Reshaping a minibinder against a Bacillales group-specific protein

A methionine sits in a loop of our target, a group-specific protein from Bacillales, with binder side chains gathered around it. From there the site runs across a largely hydrophobic helix face to a phenylalanine near the start of the target chain.

The target sequence is: MFDPTIFENLKVGFENYVYDLDNLSKEVEVVDRQDILDMAVMERKFSITFHLSLLEAVKAEIVLKSSVKDLAAEILESPDGKPGCSLFIYFYKQVHQVEEECKTIQALVEKIWDQEKKPIQTLSFVHDQKPVVFENRIEVSFNRQINEEQMGDIPELIDYVLHTLEQLHKV

The starting design, a 66-residue minibinder with three helices, is: NPSDNGPNSPAQRERSRRSRAIFFRGLAAQLERMLAAGGEALPAPKLTVDVAERLLRRLQERLARQ

Backbone model:
């Protein structure tokens, strides 16, 4: 008989809050959800992607990852282990004037999240597509893993995500 | 209009138990396959043969109690 894992408890916390924003308050629309196991490296990944209601141009994705090392430390109750999950937050936005818009986005996201690790913007485009449109993936990441001690922080974290979506939509 | 599907509802706890059992059975099966192949396919350095064998044994013990 297994107790719920750190990953499962955190996943349920994120799912419940986001789906309440979709189903109850109608503030967001969920457009994708993943819960996968990468069998080659035995990493578990949860992902939920959504946008603000009626404002689909900018999307947010919350990603929670559990490594097999962290899971083993939890299951085996290793005395040296400090099991947790890695949290990533991505924003997806098309950009047209790359230098100008990416500079504005960088300053905006840095101000909202104020993390030691600065946001990373990765641009992609379809070769030979005209006009050229860049897809910008904006990564916010954190220096530390999270565990169940951060369950109470999930509402505030998602409020930052919603605020970021609002601000990015204005760019 | 709170849903009976809250995180502590009987129905949600049963769905979670079922999902967890499926996940751990899949994980144990993958560990068995990797160890039977000599351990070289293990995701080293994150998981050594010793840790993988101990993890598999613990999973099998707990799965057998269901």
């Amino acid at each position: 008989m297994f107790d719920p894992t750190i990953f499962e408890n955190l996943k349920v916390g994120f799912e419940n809050y986001v789906y309440d924003l979709d189903n109850l308050s109608k503030e967001v629309e969920v457009v994708d959800r993943q819960d996968i196991l990468d069998m080659a490296v035995m990493e578990r990944k949860f992902s939920i992607t959504f946008h603000l209601s009626l404002l689909e141009a900018v999307k947010a994705e919350i990603v929670l990852k559990s490594s097999v090392k962290d899971l083993a430390a939890e299951i085996l109750e290793s005395p040296d282990g400090k099991p947790g999950c890695s949290l990533f937050i991505y924003f997806y936005k098309q950009v047209h004037q790359v230098e100008e818009e990416c500079k504005t986005i960088q300053a905006l996201v840095e101000k909202i999240w104020d993390q030691e690790k600065k946001p990373i913007q990765t641009l992609s485009f379809v070769h030979d597509q005209k006009p050229v449109v860049f897809e910008n993936r904006i990564e916010v990441s954190f220096n530390r893993q999270i565990n169940e001690e951060q369950m109470g922080d999930i509402p505030e974290l998602i409020d930052y995500v919603l605020h970021t979506l609002e601000q990015l939509h204005k760019v | 209009n709170p849903s009976d599907n809250g995180p502590n509802s009987p129905a949600q706890r049963e769905r979670s138990r079922r999902s967890r059992a499926i996940f751990f059975r899949g994980l144990a099966a993958q560990l068995e396959r990797m160890l039977a192949a000599g351990g070289e396919a293990l995701p080293a350095p994150k998981l050594t043969v010793d840790v993988a064998e101990r993890l598999l044994r613990r999973l099998q013990e707990r799965l057998a109690r269901q």

The binder's first helix stretches from target F2 and E8 to that methionine, M42. Its second helix also meets the methionine's loop, and its third lies against target A72, I75 and L76. Every structure and binding outcome here is predicted, with nothing measured. Each mutant is made from the best design so far and compared with it, and its swaps carry forward only if computed binding goes up.

What happens with L27→V, which shortens a hydrophobic side chain in the binder's first helix?

Result: computed binding goes up, and the swap is kept. Leucine rests against target M42, while valine touches both M42 and L71. Elsewhere, binder S19 gains a hydrogen bond to target R44, and binder Q66 replaces L59 against target F2. The smaller side chain may let the helix settle more snugly.

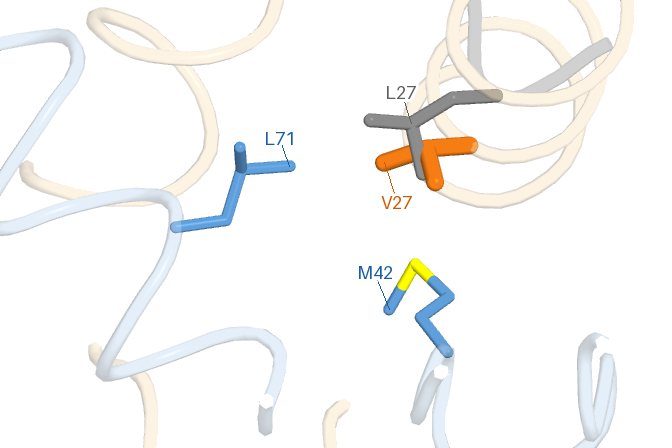
L27→V beside target M42 and L71, with the old side chain in gray, the new one in orange and target residues in blue. Dashes in these pictures mark polar contacts in a single prediction; the text counts only contacts that most of the models share.

How does R54→Y fare in the third helix?

Result: computed binding falls sharply. Arginine lies against target L76, probably using the nonpolar stretch of its side chain. The tyrosine mutant cannot be placed reliably on the target, so there are no new contacts to explain the loss.

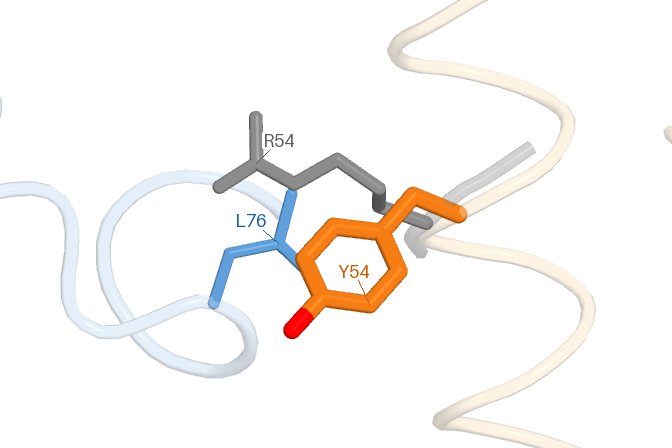
R54→Y next to target L76.

Back in the first helix, what does R20→V do?

Result: computed binding rises by a large margin, and V20 carries forward. Arginine forms a salt bridge with target E8 and a hydrogen bond to the backbone of F2, and also touches D3 and P4. Valine simply nestles against F2 and E8. Meanwhile, binder S16 gains a hydrogen bond to target E8, and binder Q12 reaches target V12. A compact residue may let its neighbors engage, which could outweigh a lost salt bridge.

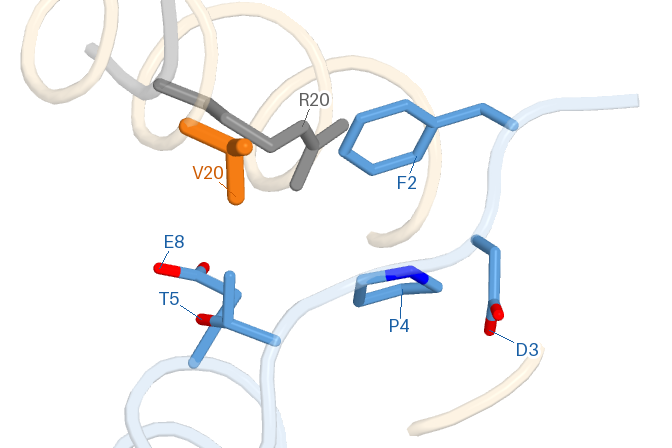
R20→V among target F2, D3, P4, T5 and E8.

What about S16→Y, one helical turn earlier?

Result: computed binding goes down. Serine touches target F2 and hydrogen-bonds to E8. Tyrosine gives up both and leans on target V12, which binder Q12 no longer reaches. The ring is probably too long to put its hydroxyl where serine's sits.

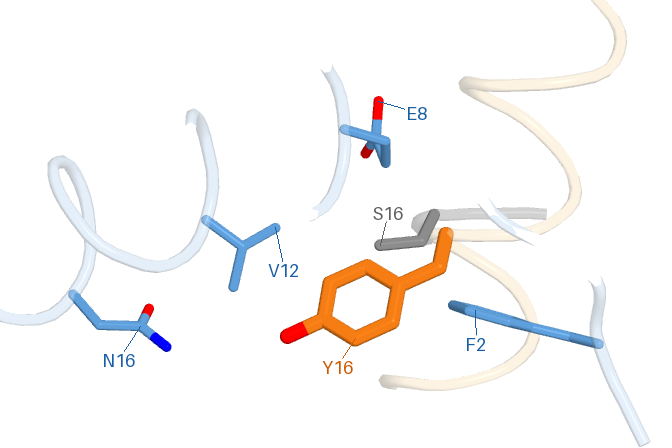
S16→Y with target F2, E8, V12 and N16.

Does Q30→I, farther along the first helix, make a difference?

Result: computed binding holds about level, so Q30 stays. Isoleucine keeps glutamine's contacts with target M39 and M42 but cannot make its hydrogen bond to the M39 backbone. Binder V27 and M34 also lose touch with target M42. A greasier side chain between the methionines may offset these losses.

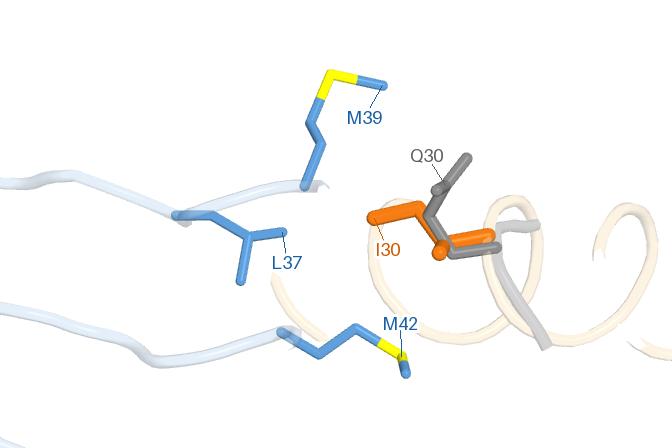
Q30→I near target L37, M39 and M42.

What comes of pairing V20→I with L31→M, both in the first helix?

Result: a steep drop in computed binding. Isoleucine keeps valine's contact with target E8 but trades F2 for P4, and methionine meets target M42 as leucine does. Binder R17 comes away from target F2, binder M34 leaves target M42, and binder S19 loses a hydrogen bond to target K11. This mutant alone cannot tell us which swap is responsible.

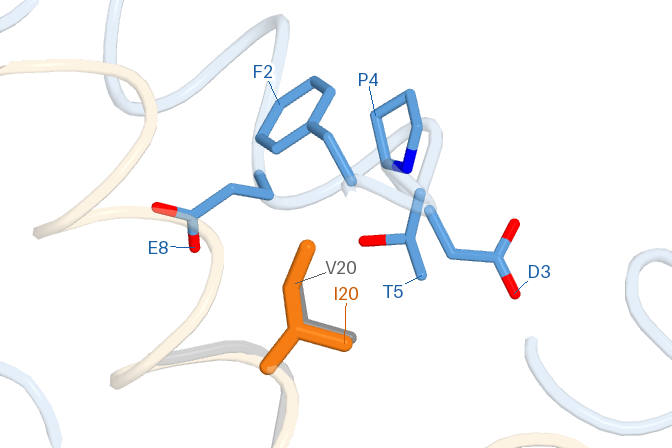
V20→I, one swap of the pair, with target F2, D3, P4, T5 and E8.

How does the third helix respond to L55→D?

Result: computed binding plunges. Leucine sits against target A72 and I75, whereas the aspartate mutant has no dependable predicted position. The likely cause is the cost of pulling a charge out of water and onto a nonpolar patch.

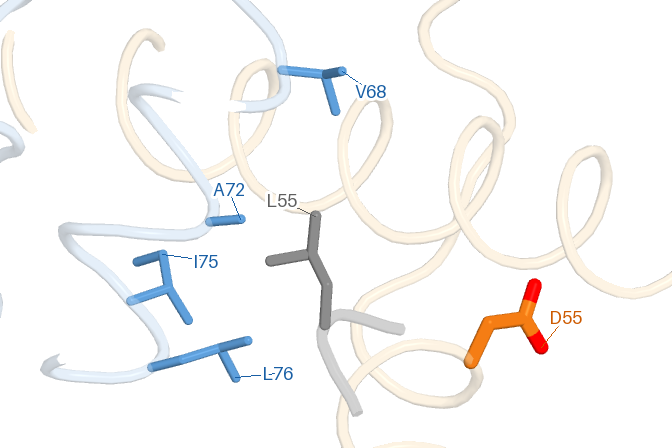
L55→D laid onto the earlier design's pose, with target V68, A72, I75 and L76.

What does V20→I do by itself?

Result: computed binding is about the same, and valine stays. Isoleucine retains target F2 and E8 and adds P4, so either branched residue seems to fit. The earlier pair's drop therefore points to L31→M, alone or in combination with I20.

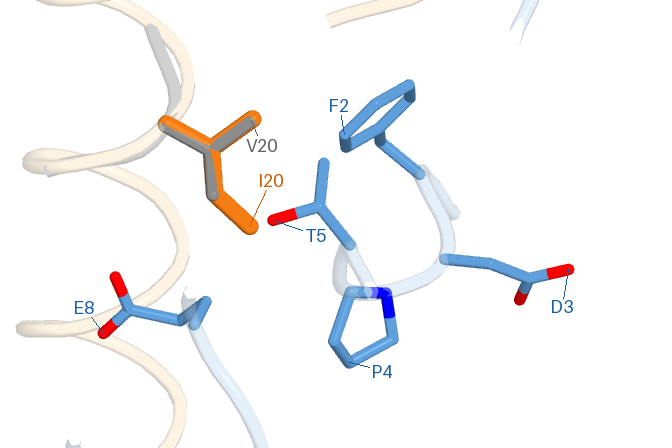
V20→I alone, with target F2, D3, P4, T5 and E8.

And L55→M, which puts a flexible nonpolar side chain on the third helix?

Result: down goes computed binding. Methionine keeps leucine's partners, target A72 and I75, and adds V68, L71 and L76. However, hydrogen bonds from binder S19 to target K11 and from binder R62 to the target D3 backbone disappear. Touching more residues need not mean fitting better, and leucine's branched shape may suit this patch more closely.

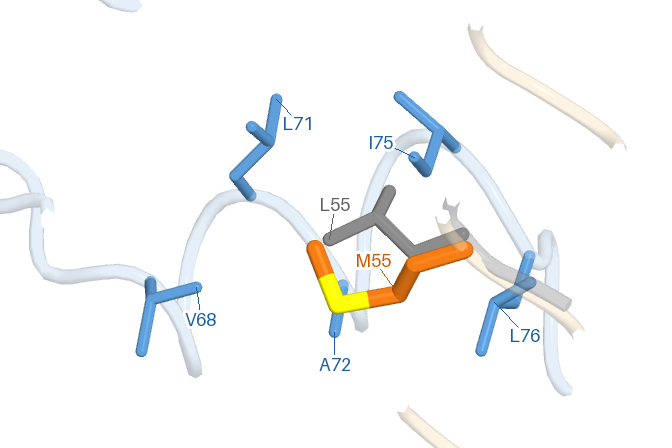
L55→M among target V68, L71, A72, I75 and L76.

Near the binder's C-terminus, what follows from R62→I together with Q66→M?

Result: little change in computed binding, so neither is kept. Position 62 exchanges its hydrogen bond to the target D3 backbone for contact with I75. In the tail, methionine rests on target F2, which glutamine only grazes. Binder F24 gains target L71, while binder P43 loses target V41. The gains and losses may cancel.

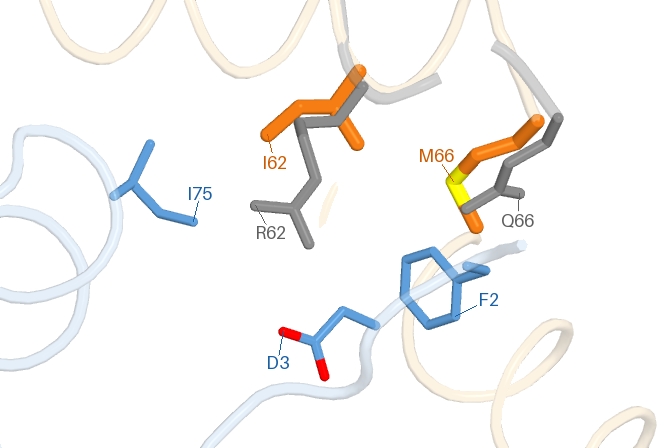
R62→I and Q66→M with target F2, D3 and I75.

What if the first helix takes both R17→Y and Q30→M?

Result: computed binding goes far down. Tyrosine keeps arginine's contact with target F2 and adds M1. Methionine at binder position 30 adds target L37 to M39 and M42 but forfeits the M39 backbone hydrogen bond, and binder R62 loses its bond to target D3. Earlier mutants shed each of those bonds with little net effect, so the contacts do not explain this drop, and neither swap can be singled out.

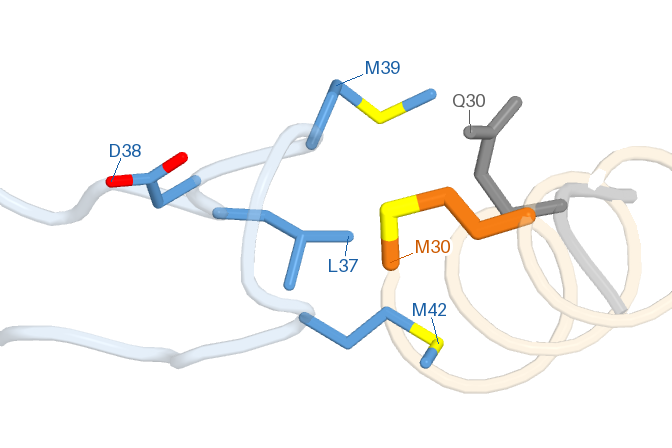
Q30→M, one swap of the pair, with target L37, D38, M39 and M42.

How does G26→P play out within the first helix?

Result: a large loss of computed binding. Proline presses against target L37 and M39, which glycine hardly reaches, but binder Q12 and S16 lose their hold on target V12 and E8. Proline lacks the backbone NH that a helix uses for hydrogen bonding, so it plausibly distorts the helix and displaces residues several turns away.

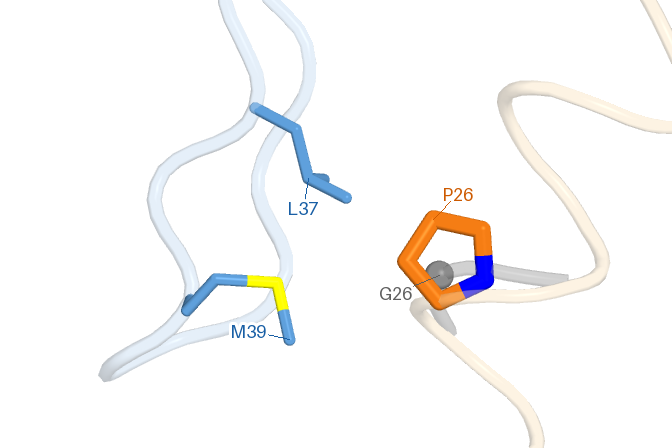
G26→P beside target L37 and M39.

What is the effect of F23→E, a turn before that glycine?

Result: computed binding drops heavily. The phenylalanine ring lies against target L37, R44 and L71, and with glutamate no trustworthy arrangement of the complex emerges. Although glutamate could in principle pair with target R44, this spot appears to need a broad nonpolar surface.

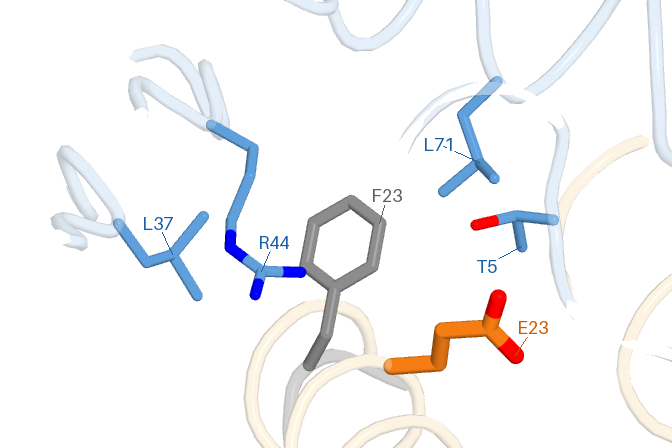
F23→E laid onto the earlier design's pose, with target T5, L37, R44 and L71.

Returning to binder position 16, how does S16→R do?

Result: computed binding is much lower. Arginine touches target E8 and V12, but loses serine's hydrogen bond to E8 and forms no salt bridge in its place. As with tyrosine, binder Q12 parts from target V12, and here hydrogen bonds to target K11 and D3 go too. Both mutants suggest that this position has little room for bulk.

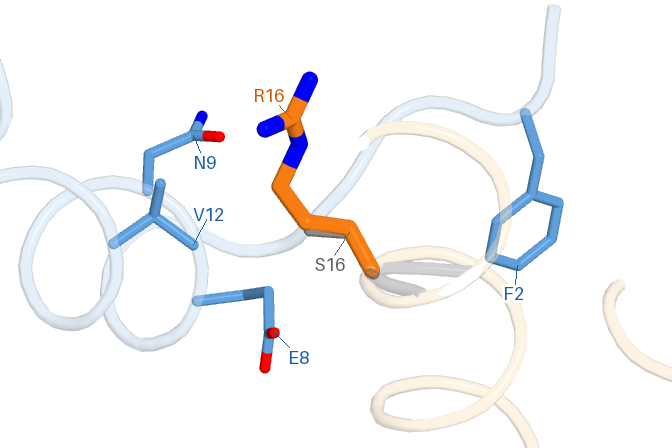
S16→R with target F2, E8, N9 and V12.

What about P45→V with K46→G, where the second helix runs into a loop?

Result: computed binding goes up, and both swaps join the best design so far. Proline has no consistent partner, whereas valine bridges target V41 and V68. Position 46 only brushes target K69, before and after. Binder P43 lets go of target V41 and M42, and binder V27 of target L37. The new hydrophobic bridge is a plausible cause, but glycine's flexibility could also matter, and the two effects cannot be separated.

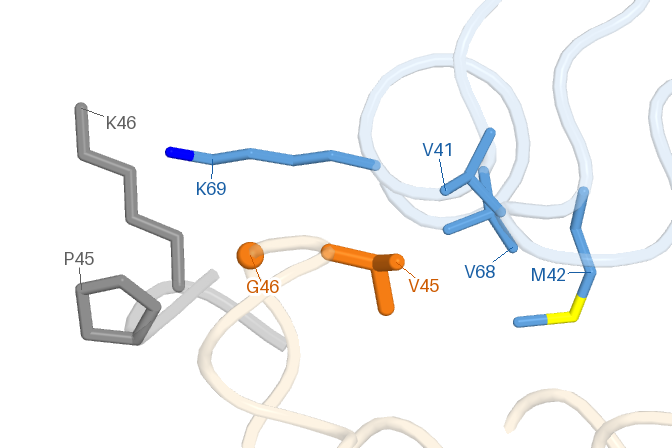
P45→V and K46→G, with the old binder laid onto the new pose, near target V41, M42, V68 and K69.

What does F24→R bring to the first helix?

Result: computed binding declines. Phenylalanine touches target T5, while arginine makes a salt bridge and a backbone hydrogen bond with target D3. Binder R62 also pairs with D3, but binder V20 loses target F2. Charged pairs compete with water, and these may not repay the lost packing.

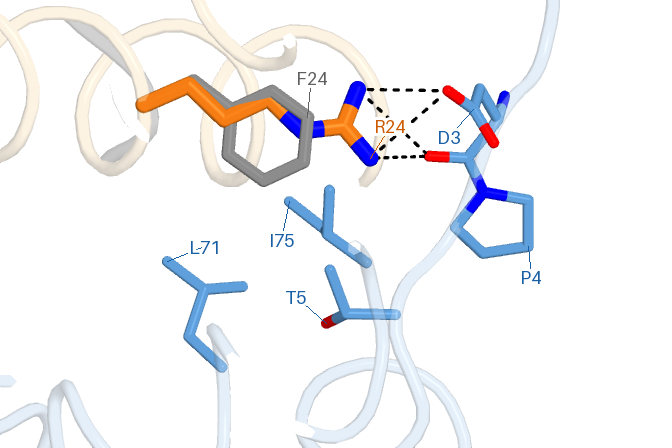
F24→R among target D3, P4, T5, L71 and I75.

Does trimming a third-helix side chain with R62→A matter?

Result: computed binding hardly moves, and R62 remains. By now the arginine only skims target D3 and I75. Alanine touches target F2, as does binder A21, and binder R17 reaches target M1. Along with the earlier isoleucine mutant, this suggests a tolerant position.

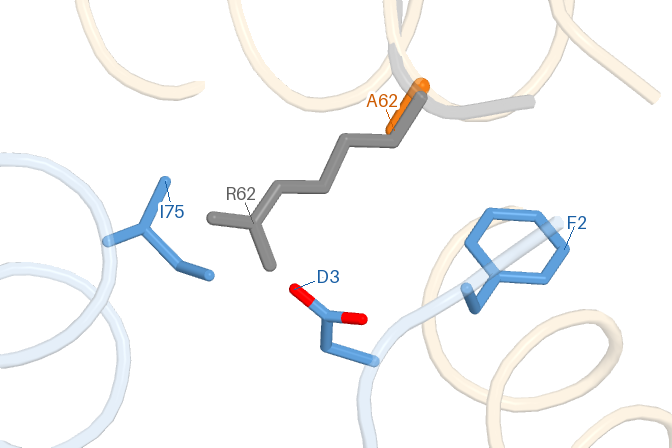
R62→A with target F2, D3 and I75.

What happens when S19→A removes a hydroxyl from the first helix?

Result: computed binding is essentially unchanged, so S19 stays. Serine hydrogen-bonds to target E8 and R44, which alanine scarcely contacts. Those bonds may be worth little more than the bonds to water that replace them.

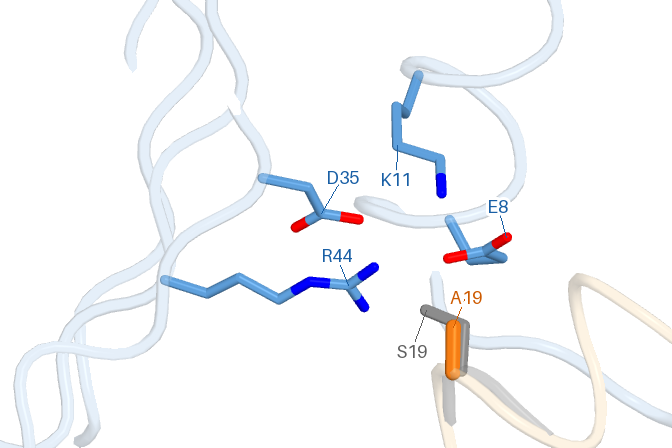
S19→A near target E8, K11, D35 and R44.

The best design overall carries L27→V, R20→V, P45→V and K46→G. Its computed binding is far above the starting design's, and its interface is predicted with confidence.

Its sequence is: NPSDNGPNSPAQRERSRRSVAIFFRGVAAQLERMLAAGGEALPAVGLTVDVAERLLRRLQERLARQ

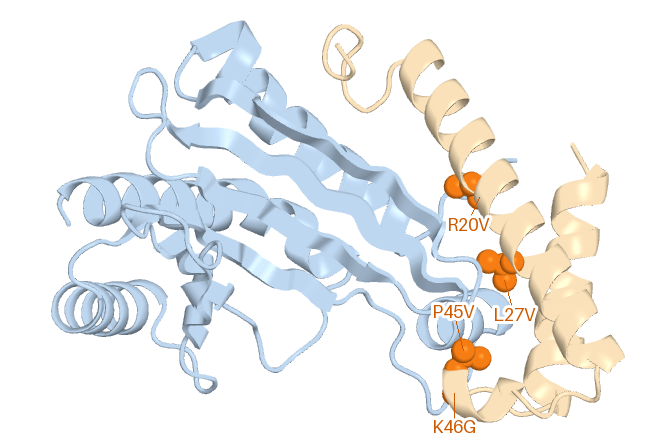
The whole final complex, with the target in pale blue, the binder in pale orange and side chains that differ from the start as orange spheres.

So what does this target want from a binder? The predictions favor well-fitted hydrophobic side chains at the center: binder F23 against target L37 and R44, binder V27 against target M42 and L71, and binder L55 against target A72 and I75. They also favor keeping binder R54 beside target L76. Less certainly, because the evidence comes from paired swaps, they favor binder L31 on target M42, and binder V45, followed by G46, across target V41 and V68.

Around target F2 and E8, the predictions favor compact residues, with valine or isoleucine at binder position 20 and a hydrogen-bonding serine at 16. Binder positions 19, 30 and 62 tolerate some change. The swaps to avoid, as modelled, are negative charge at 23 or 55, methionine at 55, bulk at 16, arginine at 20 or 24, tyrosine at 54 and proline at 26. On this surface, the size and shape of a side chain appear to count for more than an extra contact or salt bridge.